Recognition of a Chryseobacterium DUF2004 protein by a helical minibinder

The surface covered by the binder on this target, a DUF2004 domain-containing protein from the Chryseobacterium group, was built from loops and parts of helices, with aromatic and aliphatic side chains lying among charged ones. The binder, 65 residues long, laid two helices across it. All structures and effects on binding described here were computed, and none was measured.

Target sequence: MENKYNKILDIEFKEVDIGLEKTEFIQEYSKLSFNGFFFVKSIESENTELKSYLNSIHKPLEDFDINISFQSASIDAKDFIFNLIKNKSLKKLSLSFYDEDDYLTIDSKYDSFENFRKLYISELNKIKLQKRLYQIANEGSIYDKWNISDRLTSKMIDDFIGNLFDNNNYRIFELSDWNGFDMGWYVSFLFINLEKSQITFFAKDDYD

Starting binder sequence: SRVRKISKKILKILNDAFEKFMDENAGRLSESESGFLKGAFHEFLRPLKSVFMELIKEEIKEERQ

Each round altered the reference, meaning the best design up to that point, and was judged against it.

Round 1. L11I and N15Y altered the binder's first helix, where Leu11 touched target Met183 and Asn15 touched target Trp178. The predicted effect was neutral, and the reference stood. Ile11 still met Met183, whereas Tyr15 only grazed target Asp177 and Asp182, so the added ring apparently found little to rest on.

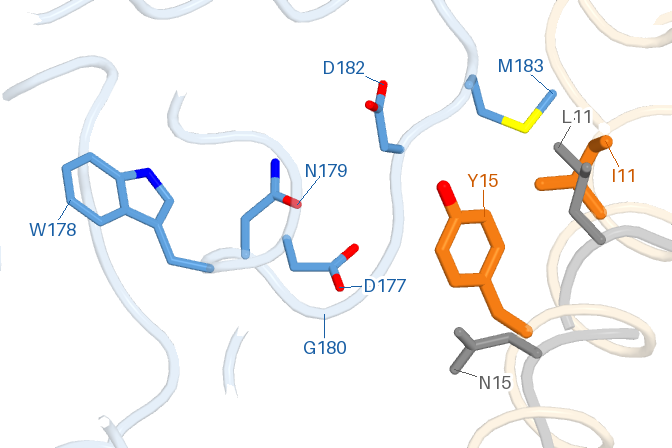
N15Y and L11I near target Asp177, Trp178, Asp182 and Met183, with old side chains gray, new ones orange and target residues blue. Here and below, any dashes link polar atoms that lie close in one sampled model; only those that persist from model to model count as bonds in the text.

Round 2. K57M replaced a lysine in the second helix that lay against target Ile142 and hydrogen-bonded to the backbone of target Glu139 and Ser141. The result was a predicted loss, and lysine stayed. Met57 kept the Ile142 contact, but its side chain cannot donate hydrogen bonds, which probably accounted for the difference.

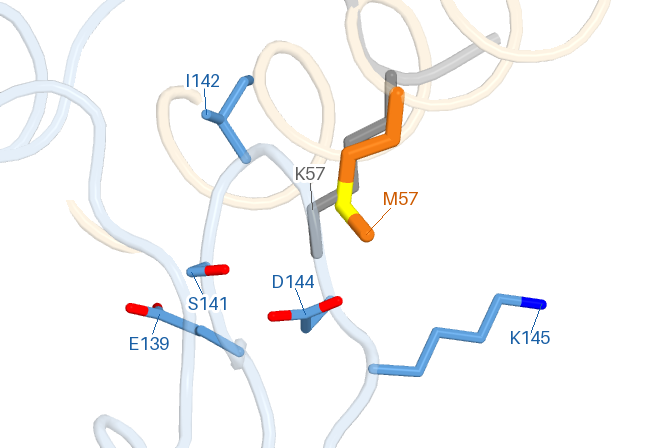
K57M beside target Glu139, Ser141 and Ile142.

Round 3. K57H exchanged the same lysine, with its bonds to the target backbone. This was computed to be favorable and became the reference. His57 bonded to the backbone of target Ser141 and leaned on target Lys145, while the binder shifted and its Arg4 gained a hydrogen bond to target Tyr143. Histidine may have suited the site by preserving a backbone bond while bringing less positive charge near Lys145.

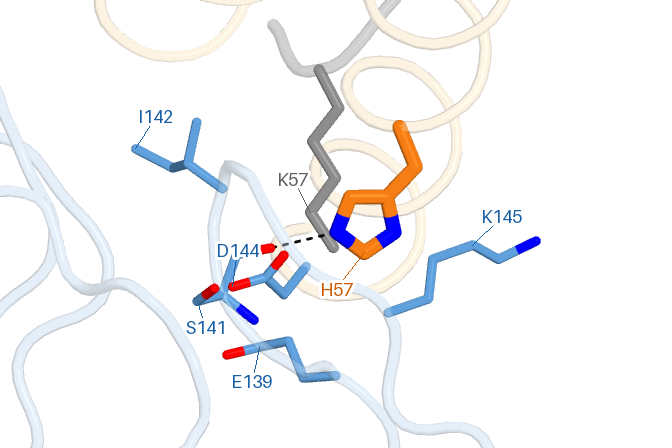
K57H with target Ser141, Ile142 and Lys145.

Round 4. F36M and M53G came together in the second helix, where Phe36 met target Phe70 and Met53 nestled among target Glu139, Ser141, Ile142 and Trp185. A large predicted loss ruled the pair out. Met36 scarcely reached Phe70, and Gly53 made only glancing contact with Trp185. Both sites probably buried less nonpolar surface, and glycine also tends to weaken helices, but the two contributions could not be separated.

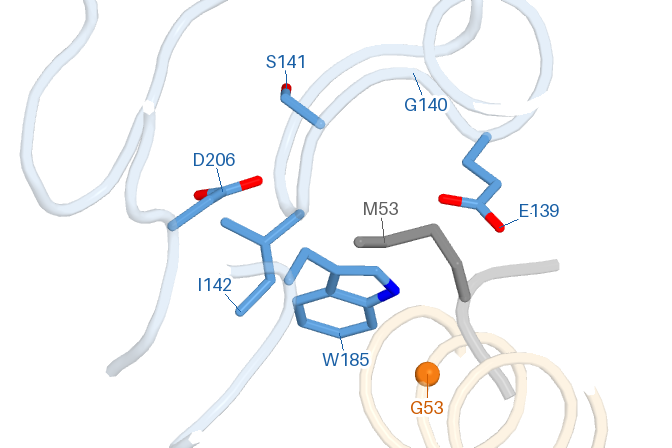
M53G amid target Glu139, Ser141, Ile142 and Trp185.

Round 5. I56T and I60V replaced binder isoleucines that rested on target Trp185 and on target Ile142 and Tyr143, respectively. The predicted effect was negative, and neither was kept. The smaller residues had the same partners but perhaps covered them less fully. Elsewhere, the bond from binder Arg4 to Tyr143 disappeared.

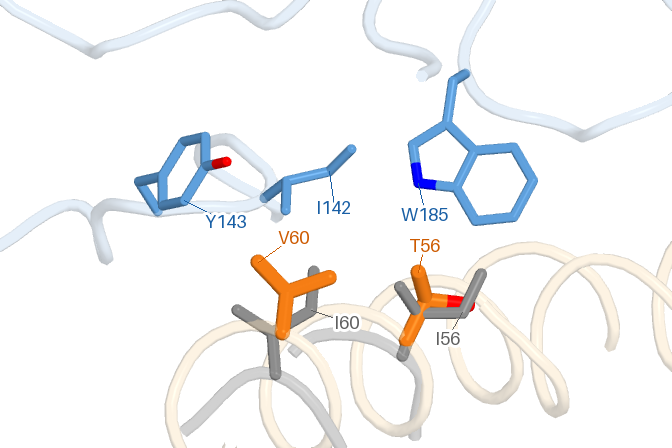
I56T and I60V by target Ile142, Tyr143 and Trp185, with the old binder superimposed on the new pose.

Round 6. R46D and S50R changed the middle of the second helix. Arg46 had formed a salt bridge with target Glu174 while lying against the like-charged target Arg132, and Ser50 had hydrogen-bonded to target Glu139. The pair was expected to reduce affinity and was set aside. Asp46 formed a salt bridge with Arg132, but Arg50 touched Glu139 without the serine's hydrogen bonds, whose loss may have helped outweigh the new charge pairing.

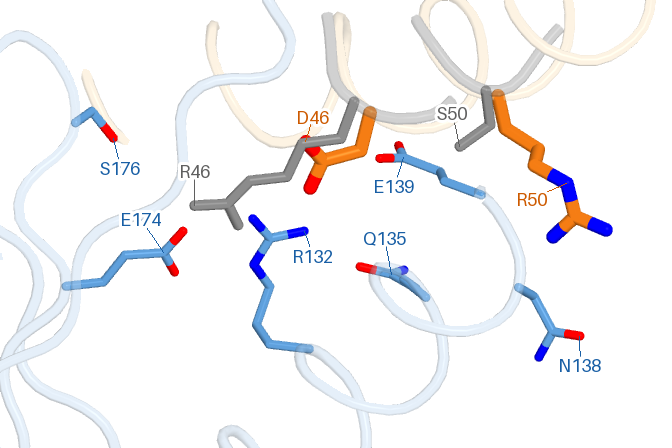
R46D and S50R facing target Arg132, Glu139 and Glu174.

Round 7. G35D and R46N replaced a glycine that skimmed target Ser72 and Tyr120, and the arginine beside target Arg132 and Glu174. A predicted gain made this the reference. Asp35 hydrogen-bonded to Ser72 and formed a salt bridge with target Lys78. Asn46 touched Arg132 without charge repulsion, and its backbone bonded to target Gln135. Either site could have supplied the benefit.

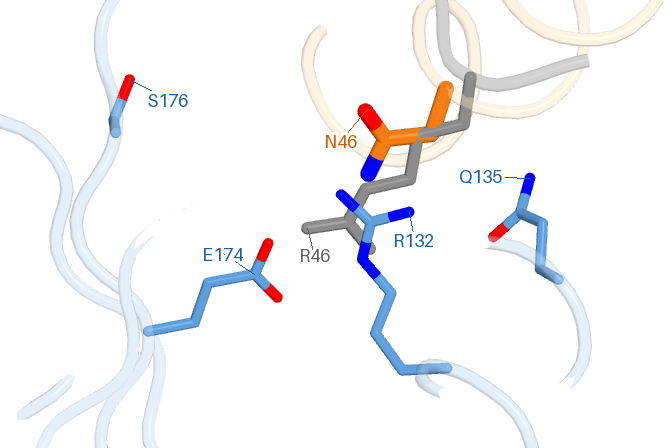
R46N near target Arg132, Gln135 and Glu174.

Round 8. H42K replaced a second-helix histidine lying on target Tyr120. Predicted affinity was essentially unchanged, and histidine remained. Lys42 kept that contact, and its closeness to the positive target Arg132 carried no evident net cost.

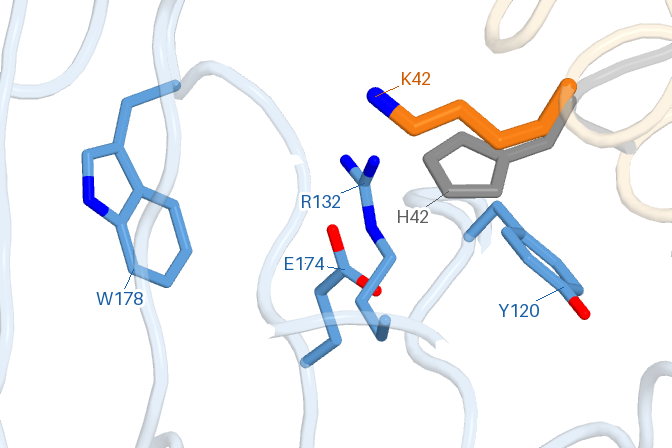
H42K with target Tyr120 and Arg132.

Round 9. K38R and F52Q were combined in the second helix. Lys38 had bonded to the backbone of target Lys118 and touched target Tyr120 and Trp178, while Phe52 only brushed target Trp185. The combination was computed to be strongly unfavorable and was dropped. Arg38 retained only Tyr120, and Gln52 settled against Trp185 as binder Lys49 lost its packing there. The missing backbone bond or the removal of a nonpolar ring could each have contributed.

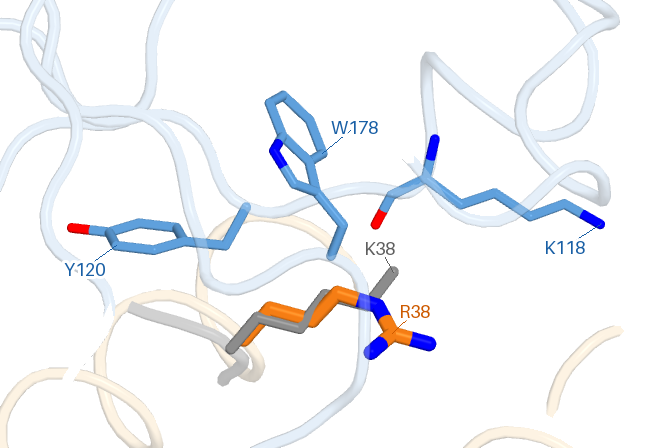
K38R beside target Lys118, Tyr120 and Trp178.

Round 10. R4Y and K12E altered the first helix. Arg4 had a hydrogen bond to target Tyr143 and a salt bridge to target Asp208, whereas Lys12 had no lasting partner. The pair was expected to enhance affinity and was carried forward. Tyr4 lay among target Ile142, Trp185, Tyr207 and Asp208, bonding to the backbone of the last. Glu12 met target Met183, and binder Lys8 gained a salt bridge to target Asp182. Burial of the tyrosine ring was a plausible cause, although it was not tested alone.

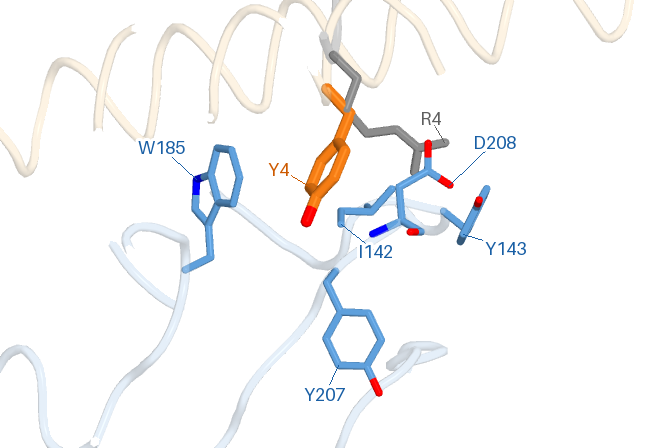
R4Y among target Ile142, Tyr143, Trp185, Tyr207 and Asp208.

Round 11. D35P and E43R replaced the aspartate linked to target Ser72 and Lys78, and a glutamate resting on target Phe70. With a predicted loss, the reference held. Arg43 still touched Phe70, but Pro35 gave up the polar links, and nearby binder Glu31 lost target Ile75 and Arg117. Proline may also have disturbed this stretch of helix.

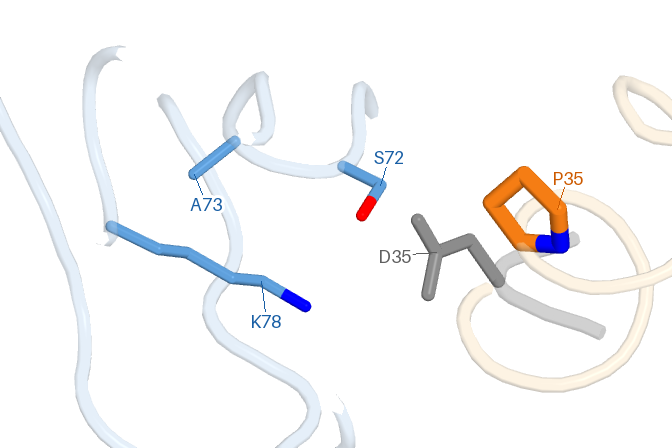
D35P next to target Ser72 and Lys78.

Round 12. E12Q and F36W changed the binder residues touching target Met183 and Phe70, respectively. Neither gain nor loss was predicted, and the pair was not adopted. Both contacts persisted, suggesting that the charge at position 12 was dispensable and that a larger ring at 36 added little.

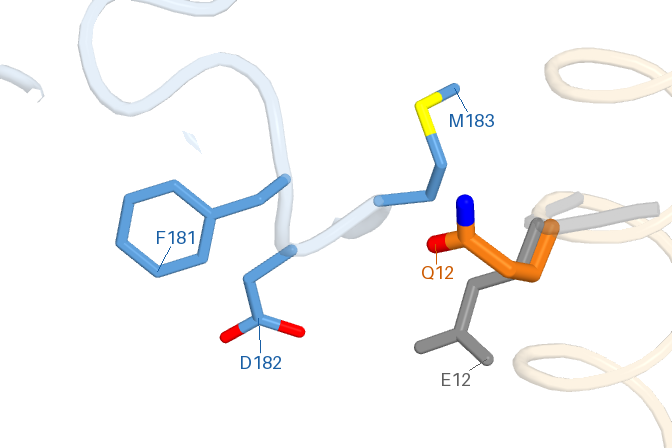
E12Q near target Phe181, Asp182 and Met183.

Round 13. K8M replaced the lysine that paired with target Asp182, bonded to the backbone of target Met183, and lay along that residue and Gly184. It was computed to be neutral, and lysine stayed. Met8 rested on target Gly184 and Trp185, so nonpolar contact may have offset the lost polar bonds.

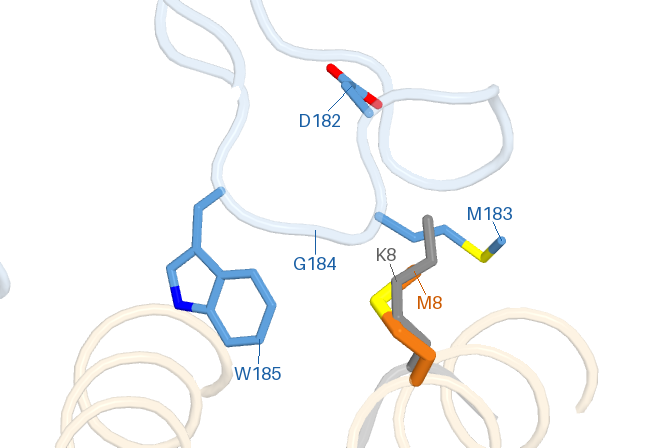
K8M along target Asp182, Met183, Gly184 and Trp185.

Round 14. K8D and G39I replaced the same lysine, partner of target Asp182, and a second-helix glycine in light contact with target Phe70 and Tyr120. The predicted effect was strongly negative, and both were discarded. Asp8 hardly engaged the target, possibly repelled by Asp182. Ile39 pressed on target Phe70, Gln71, Ser72 and Tyr120, yet binder Glu31, Asp35 and Lys38 all lost contacts, as though its bulk had pushed the helix away.

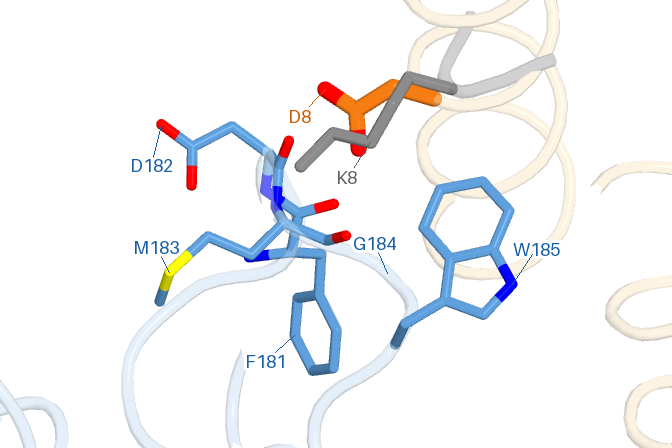
K8D by target Phe181, Asp182 and Gly184.

Round 15. L11D alone replaced the leucine lying against target Met183 and Trp185. It was expected to reduce affinity sharply, and leucine was retained. Asp11 bonded to the Met183 backbone but lost Trp185 and sat close to target Asp182. The likely costs were charge repulsion and the removal of water from a carboxylate at a nonpolar site.

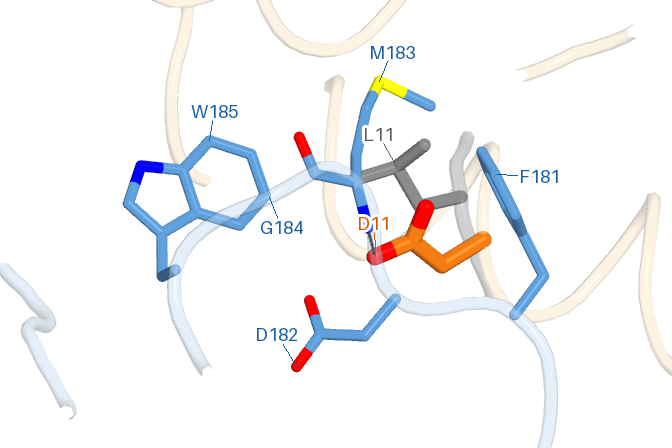
L11D against target Asp182, Met183 and Trp185.

Round 16. K8I and N46R replaced the lysine bonded to target Asp182 and Met183, and the asparagine whose backbone bonded to target Gln135. Predicted binding stayed about level, leaving the reference in place. Ile8 made only faint contacts, while Arg46 regained the salt bridge to target Glu174 beside target Arg132. Unless the two effects cancelled, this hinted that Asp35 had mattered more than Asn46 in round 7.

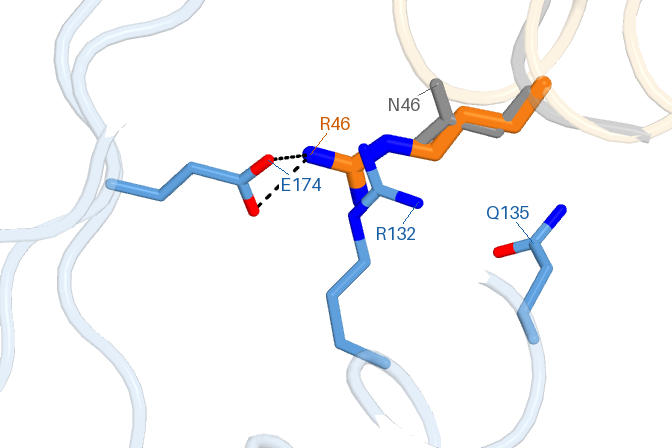
N46R with target Arg132, Gln135 and Glu174.

The best design overall came from round 10. It carried R4Y, K12E, G35D, R46N and K57H, and showed a large predicted gain over the start, with a confidently modelled interface.

Final binder sequence: SRVYKISKKILEILNDAFEKFMDENAGRLSESESDFLKGAFHEFLNPLKSVFMELIHEEIKEERQ

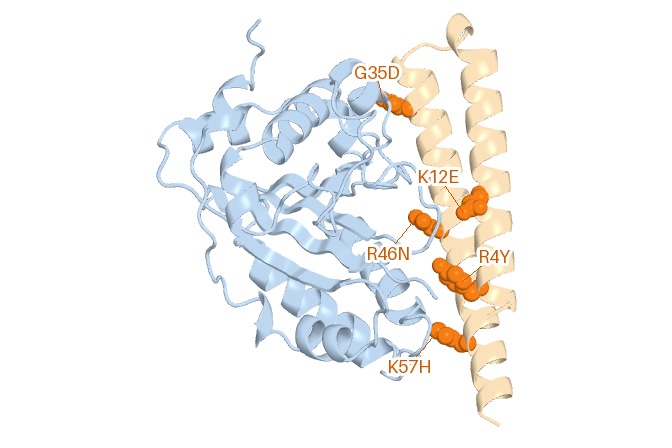
The final complex, with the target pale blue, the binder pale orange and side chains that differ from the start as orange spheres.

The predictions favored nonpolar coverage around target Ile142, Met183 and Trp185, supplied by binder Tyr4, Leu11, Met53, Ile56 and Ile60, with an aromatic residue at 36 against target Phe70. They also favored well-placed polar groups: histidine at 57 for the target Ser141 backbone and, on the evidence of paired replacements, aspartate at 35 for target Ser72 and Lys78, lysine at 38 for the target Lys118 backbone, and serine at 50 for target Glu139. Binder positions 8, 12, 42 and 46 allowed some variety. The clearest things to avoid were aspartate at 11 and methionine at 57. Paired replacements also argued against aspartate at 8, proline at 35, bulk at 39, glutamine at 52, and smaller side chains at 53, 56 and 60.